A binder for a site built from helices faces a chemical problem: the backbone hydrogen bonds are largely spoken for, so recognition must rely on a mixture of oily, polar and charged side chains. Covering them displaces water, and the binder has to repay that cost. The target here is a bacteriocin immunity protein from Companilactobacillus.

Target sequence: MNEKKLFSEINRACANPEIERDIEIRSSLLKFARQLEDGTNYKLICVRLSNYISFYLASHWLRAPQALLDLGQDIKDDADEYRGVTSGDVLVDGILS

The binder is an antibody Fv with a heavy chain (HC) and a light chain (LC).

Starting sequences: VH: QVQLQESGPGLVKPSETLSLTCTVSGFSIEDYDWHWVRQAPGKGLEWLGVIVDDEETYYNTPFTSRLTISVDTSKNQFSLKLSSVTAADTAVYYCARERLSYFDHWGQGTLVTVSS VL: EIVLTQSPDFQSVTPKEKVTITCRASQSVSLLLHWYQQKPDQSPKLLIKHASTRASGIPSRFSGSGSGTDFTLTINSLEAEDAATYYCQQESGTQWTFGQGTKLEIK

Structure prediction before any mutation:
Amino acid sequence: MNEKKLFSEINRACANPEIERDIEIRSSLLKFARQLEDGTNYKLICVRLSNYISFYLASHWLRAPQALLDLGQDIKDDADEYRGVTSGDVLVDGILS
Amino acid sequence: QVQLQESGPGLVKPSETLSLTCTVSGFSIEDYDWHWVRQAPGKGLEWLGVIVDDEETYYNTPFTSRLTISVDTSKNQFSLKLSSVTAADTAVYYCARERLSYFDHWGQGTLVTVSS
Amino acid sequence: EIVLTQSPDFQSVTPKEKVTITCRASQSVSLLLHWYQQKPDQSPKLLIKHASTRASGIPSRFSGSGSGTDFTLTINSLEAEDAATYYCQQESGTQWTFGQGTKLEIK
């Protein structure tokens, strides 16, 4: 995964019919895409996305559009790597700010 | 500041290979994706292809059998070869740098005429 | 394949008036829709990136809007120097395509 691949995957997820018609998910994903455009470290965005998907699942009875779950799987290794580099702290910043 | 400059022959005979080079200055060629775009006289912009990281290429469908894009990182250059040209390949050819889906820098363009 | 259809193909407009150009994608392109200005004998110049973000140095009279399939470029107070051809462009993973162009002339 790199910055360009992450940006492309987020936008591809937003174009998926299940997500395109769900304004809550689409708005959140577009927010992360704009953070990438603004120069935020892509691995930090992977962490923020992973946290968002976990929060979404917890608040929706572990149900989510498959495209959102696929995105979560694709970013997992980079998110875990970044968490290890930052001493294992969990970052929720990009979702709640 | 990033500058792109196309170079190559302005005249190519039918059935031969069109060959162009884009020289990049002000930035490392390895950090971006590099495209070729052309414009026939009086016509619109036509995307030809891209070379991305790891030198993987994607071509516009009509050109997949005739187009080769390559990179020379030691010279900070990337190149276009279009084989078996006809008069329909007469155009201004641009090289362009991509950032997150859009082309933020363009060369000045070079006219290539395919004529006997 | 994603086709971008611009409207109108040509428009003759009066200075200081508002101009609207549309670009419709045959399938959703999310935010991956960009606008370029091209003056005669010049390279294209990026105006708007990611549907609505102005490129560096672009006057505020230019704005973009839309997402998904329907996109608009607006010039709020047209100036003589804005006479040009305008293109939209998208990316769909392995393909990049342009709209057919919209030529603006000043009356």

Numbering runs sequentially along each chain rather than following an antibody scheme. All structures and binding effects here are computed, not measured. Each step modifies the parent sequence, meaning the best design so far.

## Step 1: LC T53Q

What does a longer polar side chain in CDR-L2, LC T53Q, do?

Prediction: This design binds worse, and the substitution is dropped. Neither it nor the starting antibody can be placed reliably on the target, so contacts offer no explanation.

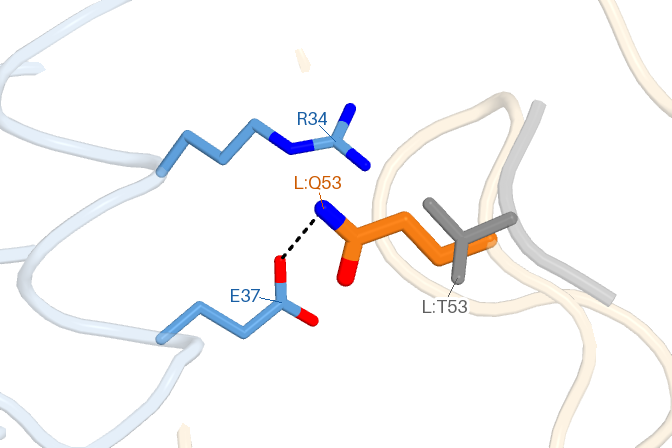
LC T53Q with target Arg34 and Glu37, the old side chain in gray, the new one in orange and target residues in blue. In every panel, a dashed line is a polar contact in that particular model; the text goes by what most predictions agree on, which may be fewer bonds.

## Step 2: LC S30G + L31F + T53Q

What if two CDR-L1 changes accompany that substitution, giving LC S30G + L31F + T53Q?

Prediction: The combination is predicted to bind far better and becomes the parent sequence. A well-defined complex now emerges. LC Phe31 rests against target Phe7, Ile10, Asn11, Cys14, Leu30 and Ala33, and makes a backbone hydrogen bond to Asn11. LC Gly30 only grazes target Asn11, Cys14 and Ala15, while LC Gln53 brushes target Arg34 and Glu37.

An aromatic ring suits this mostly hydrophobic patch, but the substitutions arrive together, so this step cannot divide the credit.

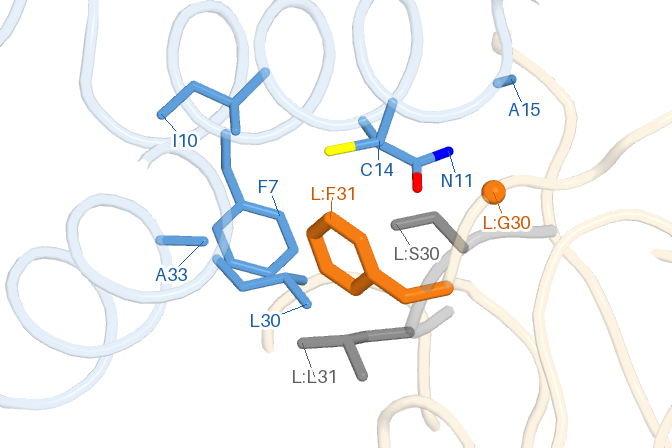
LC S30G + L31F with target Phe7, Ile10, Asn11, Cys14, Ala15, Leu30 and Ala33.

## Step 3: LC F31S

How does a small hydroxyl-bearing side chain fare in LC F31S?

Prediction: Serine is predicted to bind far worse, so LC Phe31 stays. Without the ring that covers the patch around target Phe7, Ile10 and Leu30, the antibody has no dependable placement. Serine is probably too small and polar to replace that packing.

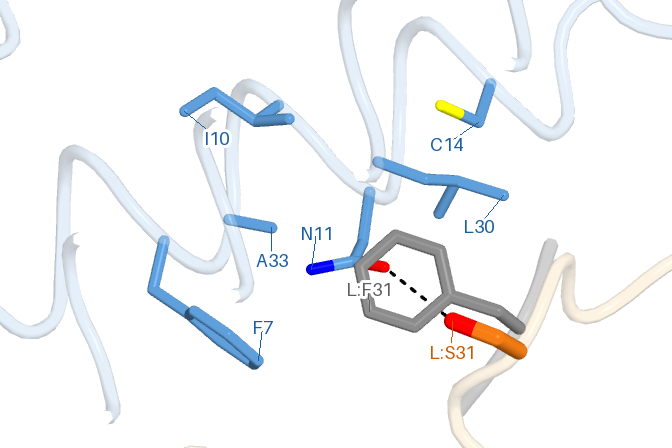
LC F31S with target Phe7, Ile10, Asn11, Cys14, Leu30 and Ala33.

## Step 4: HC L100V

Does trimming a carbon from CDR-H3, through HC L100V, matter?

Prediction: The variant is predicted to bind far worse and is set aside. HC Leu100 lies against target Phe7 and Glu37, whereas valine yields no convincing complex. Both are hydrophobic, which suggests that leucine's reach or shape is what counts.

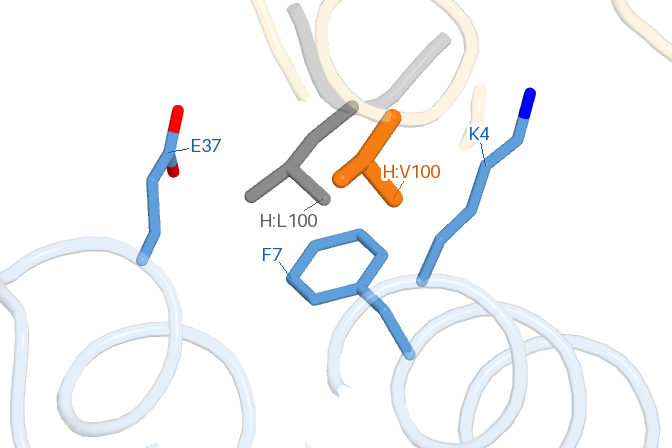
HC L100V with target Lys4, Phe7 and Glu37.

## Step 5: HC R99H

What happens next door, with HC R99H?

Prediction: Histidine is predicted to bind worse, and the parent sequence is retained. HC Arg99 forms a salt bridge with target Glu3 and a hydrogen bond to the backbone of target Glu37. Histidine merely skims Glu37. Being shorter and mostly neutral, it probably lacks the reach and charge for those interactions.

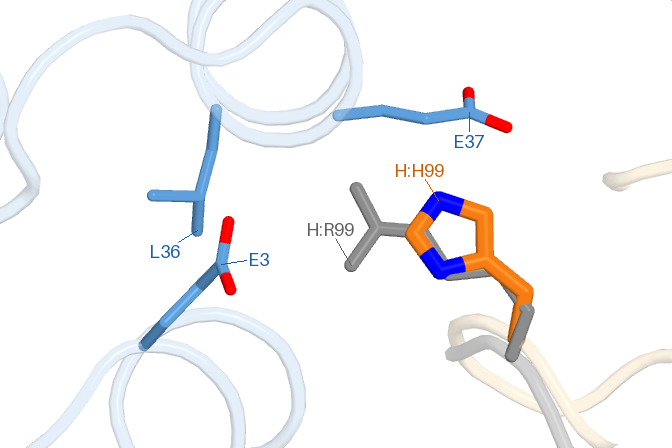
HC R99H with target Glu3, Leu36 and Glu37.

## Step 6: LC F31Q

Glutamine is longer than serine and carries an amide; what does LC F31Q bring?

Prediction: It is predicted to bind far worse than phenylalanine, which remains. The ring's packing and the backbone hydrogen bond to target Asn11 give way to an uncertain arrangement. Extra length apparently does not make a polar side chain suit this oily surface.

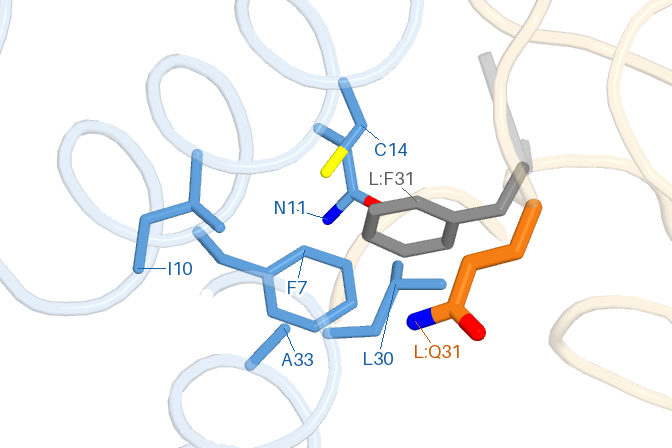
LC F31Q with target Phe7, Ile10, Asn11, Cys14, Leu30 and Ala33.

## Step 7: LC L32V

What is the effect of shortening a CDR-L1 leucine with LC L32V?

Prediction: This variant is predicted to bind better, and LC Val32 joins the parent sequence. Leucine contacts target Phe7 and Asn11, while valine keeps only Asn11. The contacts do not explain the gain, though a compact side chain may help the loop settle.

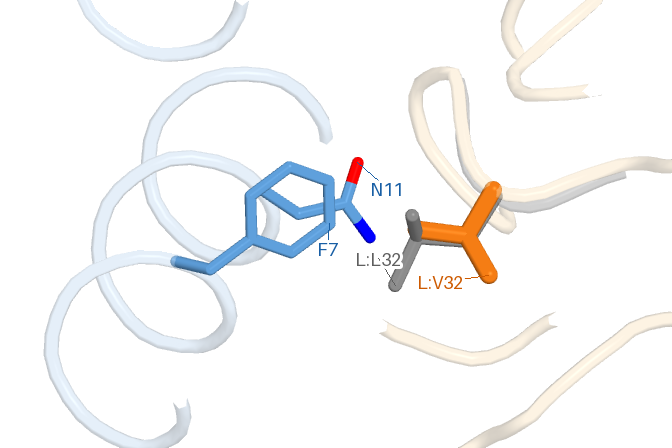
LC L32V with target Phe7 and Asn11.

## Step 8: LC Q95V

How does CDR-L3 respond to a polar-to-hydrophobic swap, LC Q95V?

Prediction: The design is predicted to bind about the same, so LC Gln95 is kept. Neither side chain makes lasting contact with the target, consistent with the lack of effect.

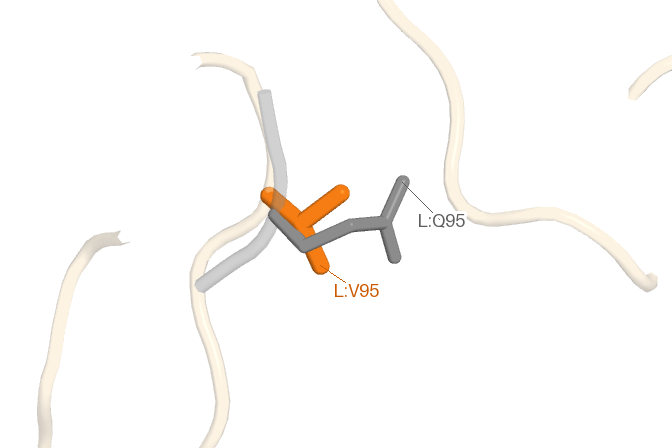
LC Q95V, with no target residue near enough to draw.

## Step 9: LC G30P

What follows when flexible glycine becomes rigid proline in LC G30P?

Prediction: Proline is predicted to bind far worse and is not adopted. Glycine lightly touches target Asn11 and Ala15. Proline presses against target Cys14 and Ala15, and LC His50 gains packing with target Glu37. However, LC Val29 and LC Phe31 both lose their backbone hydrogen bonds to target Asn11.

Proline's restricted backbone likely reshapes CDR-L1, at a cost that the added packing cannot repay.

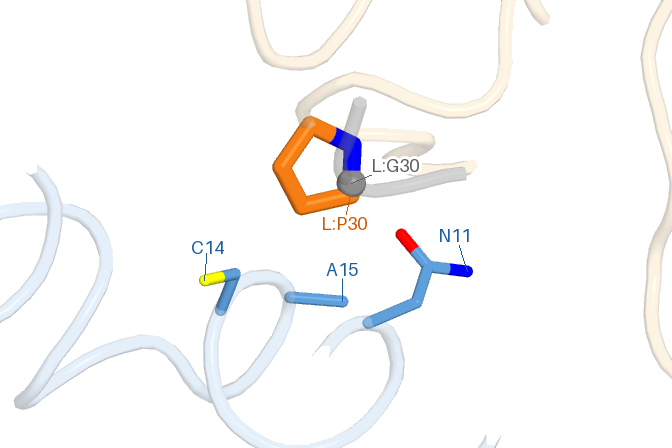
LC G30P with target Asn11, Cys14 and Ala15.

## Step 10: LC V32K

What does a long, charged side chain do in LC V32K?

Prediction: The substitution is predicted to make the antibody bind worse, leaving LC Val32 in place. Valine contacts target Asn11. Lysine lies against target Phe7 and Asn11, hydrogen bonds to Ser8 and adds a backbone hydrogen bond to Asn11.

More contacts thus need not mean a better design. Partly burying a charge may be costly, and the comparison with both leucine and lysine suggests a preference for compactness.

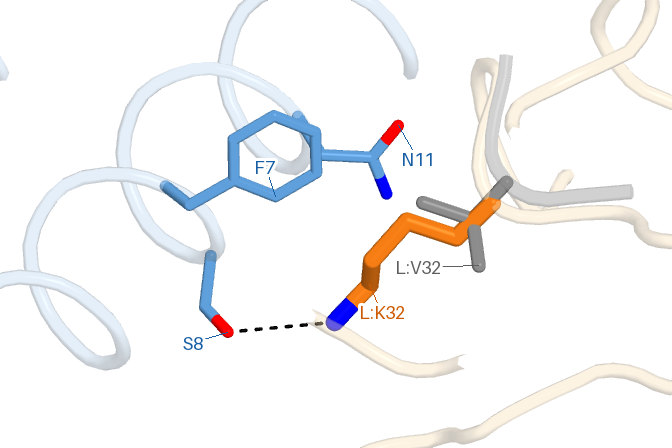
LC V32K with target Phe7, Ser8 and Asn11.

## Step 11: HC E98R + LC V29I + LC F31V

How do a charge reversal and two hydrophobic swaps combine in HC E98R + LC V29I + LC F31V?

Prediction: Together they are predicted to bind far worse, and none is kept. In the parent sequence, HC Glu98 forms a salt bridge with target Lys4, LC Val29 makes a backbone hydrogen bond to target Asn11, and LC Phe31 covers the hydrophobic patch. The variant cannot be positioned with confidence. Charge repulsion and loss of the ring are plausible causes, but neither is isolated.

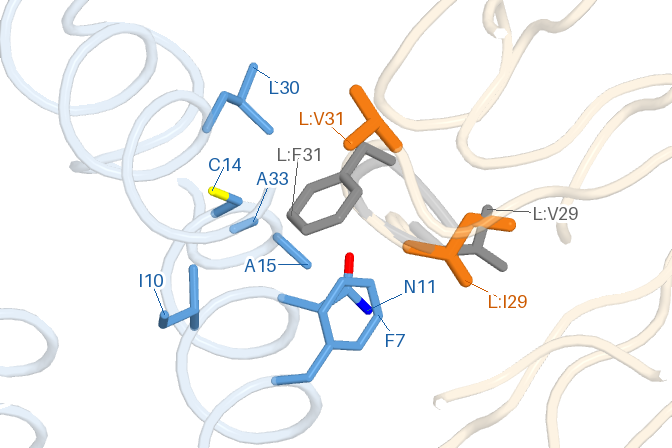
LC V29I + F31V with target Phe7, Ile10, Asn11, Cys14, Ala15, Leu30 and Ala33.

## Step 12: HC R99T + HC Y102H + LC F31L

What results from HC R99T + HC Y102H + LC F31L, which alters CDR-H3 and restores a starting leucine?

Prediction: This set is predicted to bind far worse, so the parent sequence stands. It replaces HC Arg99, the partner of target Glu3; HC Tyr102, which touches and hydrogen bonds to target Glu37; and the LC Phe31 ring. No reliable complex remains. The blame cannot be apportioned, although earlier steps implicate both the arginine and the phenylalanine.

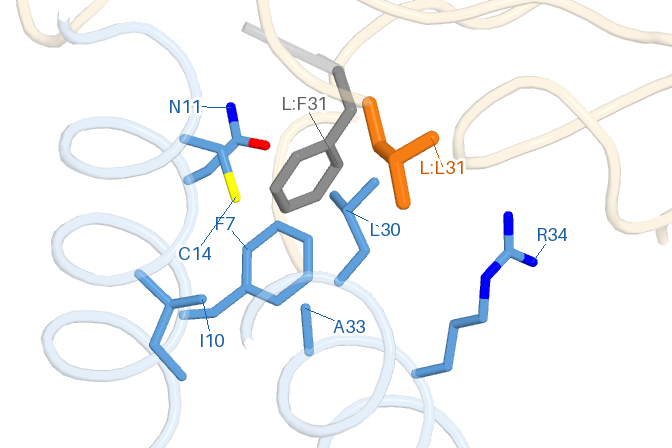
LC F31L with target Phe7, Ile10, Asn11, Cys14, Leu30, Ala33 and Arg34.

## Step 13: HC Y102K

What if the CDR-H3 tyrosine alone changes, in HC Y102K?

Prediction: Lysine is predicted to bind better and is carried forward. It preserves tyrosine's packing against target Glu37 and exchanges the hydrogen bond for a salt bridge. Elsewhere, LC Val32 gains contact with target Phe7, LC Ser52 gains a hydrogen bond to target Arg34, and LC His50 trades its hydrogen bond to target Glu37 for packing.

Matching the carboxylate with a positive charge is a likely benefit, though these adjustments may also contribute.

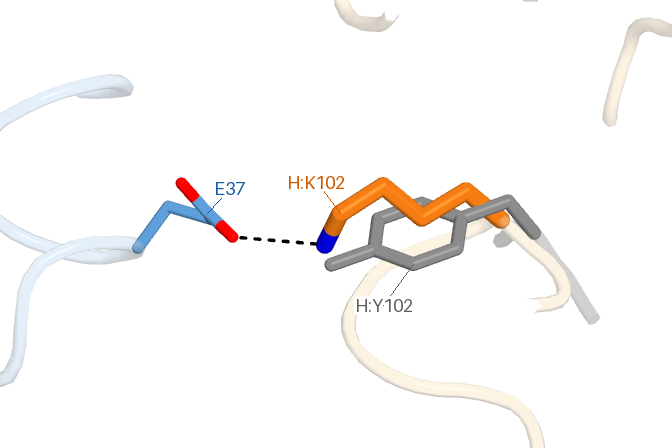
HC Y102K with target Glu37.

## Step 14: LC S92T

What does an extra methyl group in CDR-L3, LC S92T, change?

Prediction: Computed binding is essentially unchanged, and LC Ser92 stays. Neither residue engages the target consistently. HC Asp53 gains a salt bridge with target Lys4, and HC Leu100 gains packing with target Lys4 and Leu36, but these bring no clear net advantage.

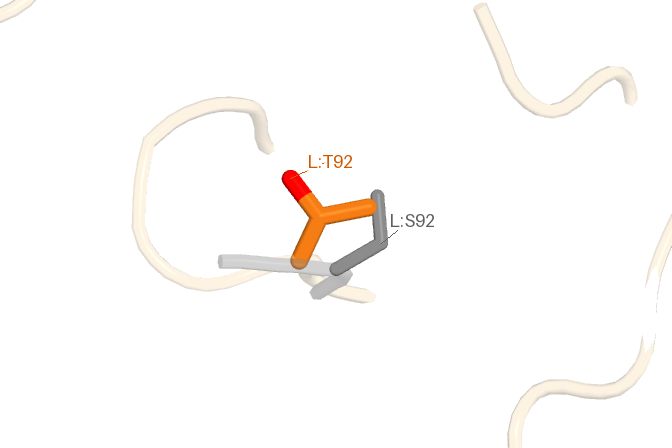
LC S92T, with no target residue close enough to show.

## Step 15: LC R54L

How does removing a CDR-L2 charge with LC R54L play out?

Prediction: The variant is predicted to bind about as well as the parent sequence, which is retained. Neither arginine nor leucine holds a persistent target contact, so this charge seems to matter little.

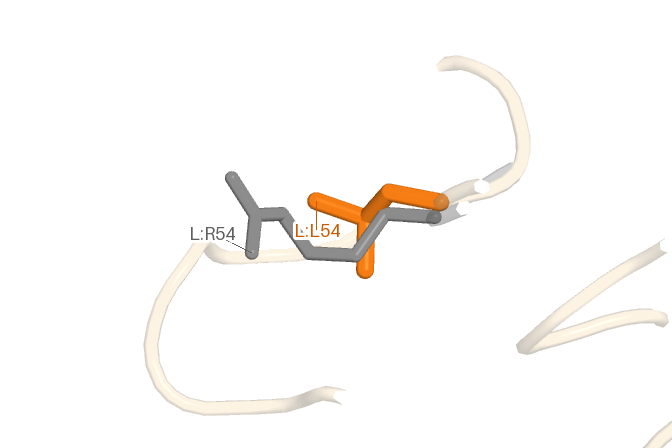
LC R54L, with no target residue within drawing range.

## What the predictions favor

The best design carries HC Y102K and LC S30G + L31F + L32V + T53Q. It is predicted to bind far better than the start, with moderate confidence in the modelled interface.

Final sequences: VH: QVQLQESGPGLVKPSETLSLTCTVSGFSIEDYDWHWVRQAPGKGLEWLGVIVDDEETYYNTPFTSRLTISVDTSKNQFSLKLSSVTAADTAVYYCARERLSKFDHWGQGTLVTVSS VL: EIVLTQSPDFQSVTPKEKVTITCRASQSVGFVLHWYQQKPDQSPKLLIKHASQRASGIPSRFSGSGSGTDFTLTINSLEAEDAATYYCQQESGTQWTFGQGTKLEIK

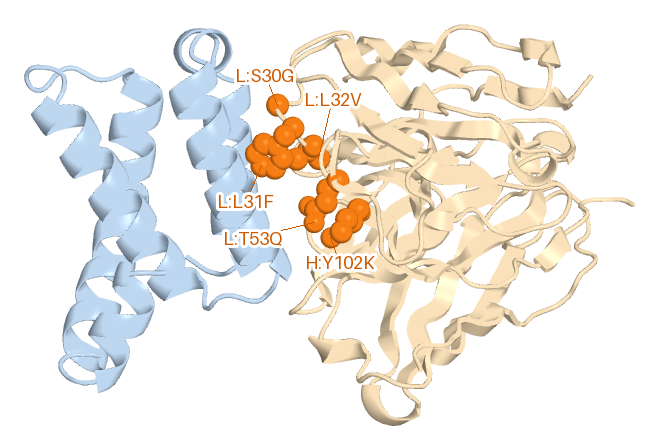
The whole final complex, with the target in pale blue, the binder in pale orange and side chains that differ from the start as orange spheres.

The predictions favor a large hydrophobic ring, LC Phe31, on the patch formed by target Phe7, Ile10, Cys14, Leu30 and Ala33. Around it they favor flexible LC Gly30 and compact LC Val32, in a loop that keeps the backbone hydrogen bonds from LC Val29 and LC Phe31 to target Asn11.

In CDR-H3, they favor the reach of HC Leu100 toward target Phe7, along with long, positive side chains for the acidic residues: HC Arg99 for target Glu3 and HC Lys102 for target Glu37. The final model also pairs LC Lys49 with target Glu37 and HC Asp33 with target Lys4, while LC Ser28, Ser52 and Ser67 hydrogen bond to target Glu20, Arg34 and Arg26, respectively. No step substitutes these supporting residues.

The predictions argue against serine or glutamine at LC 31, proline at LC 30, longer side chains at LC 32, and shorter ones at HC 99 or HC 100. Added contacts are no guarantee of better predicted binding, especially when they come at the expense of the hydrogen bonds to target Asn11.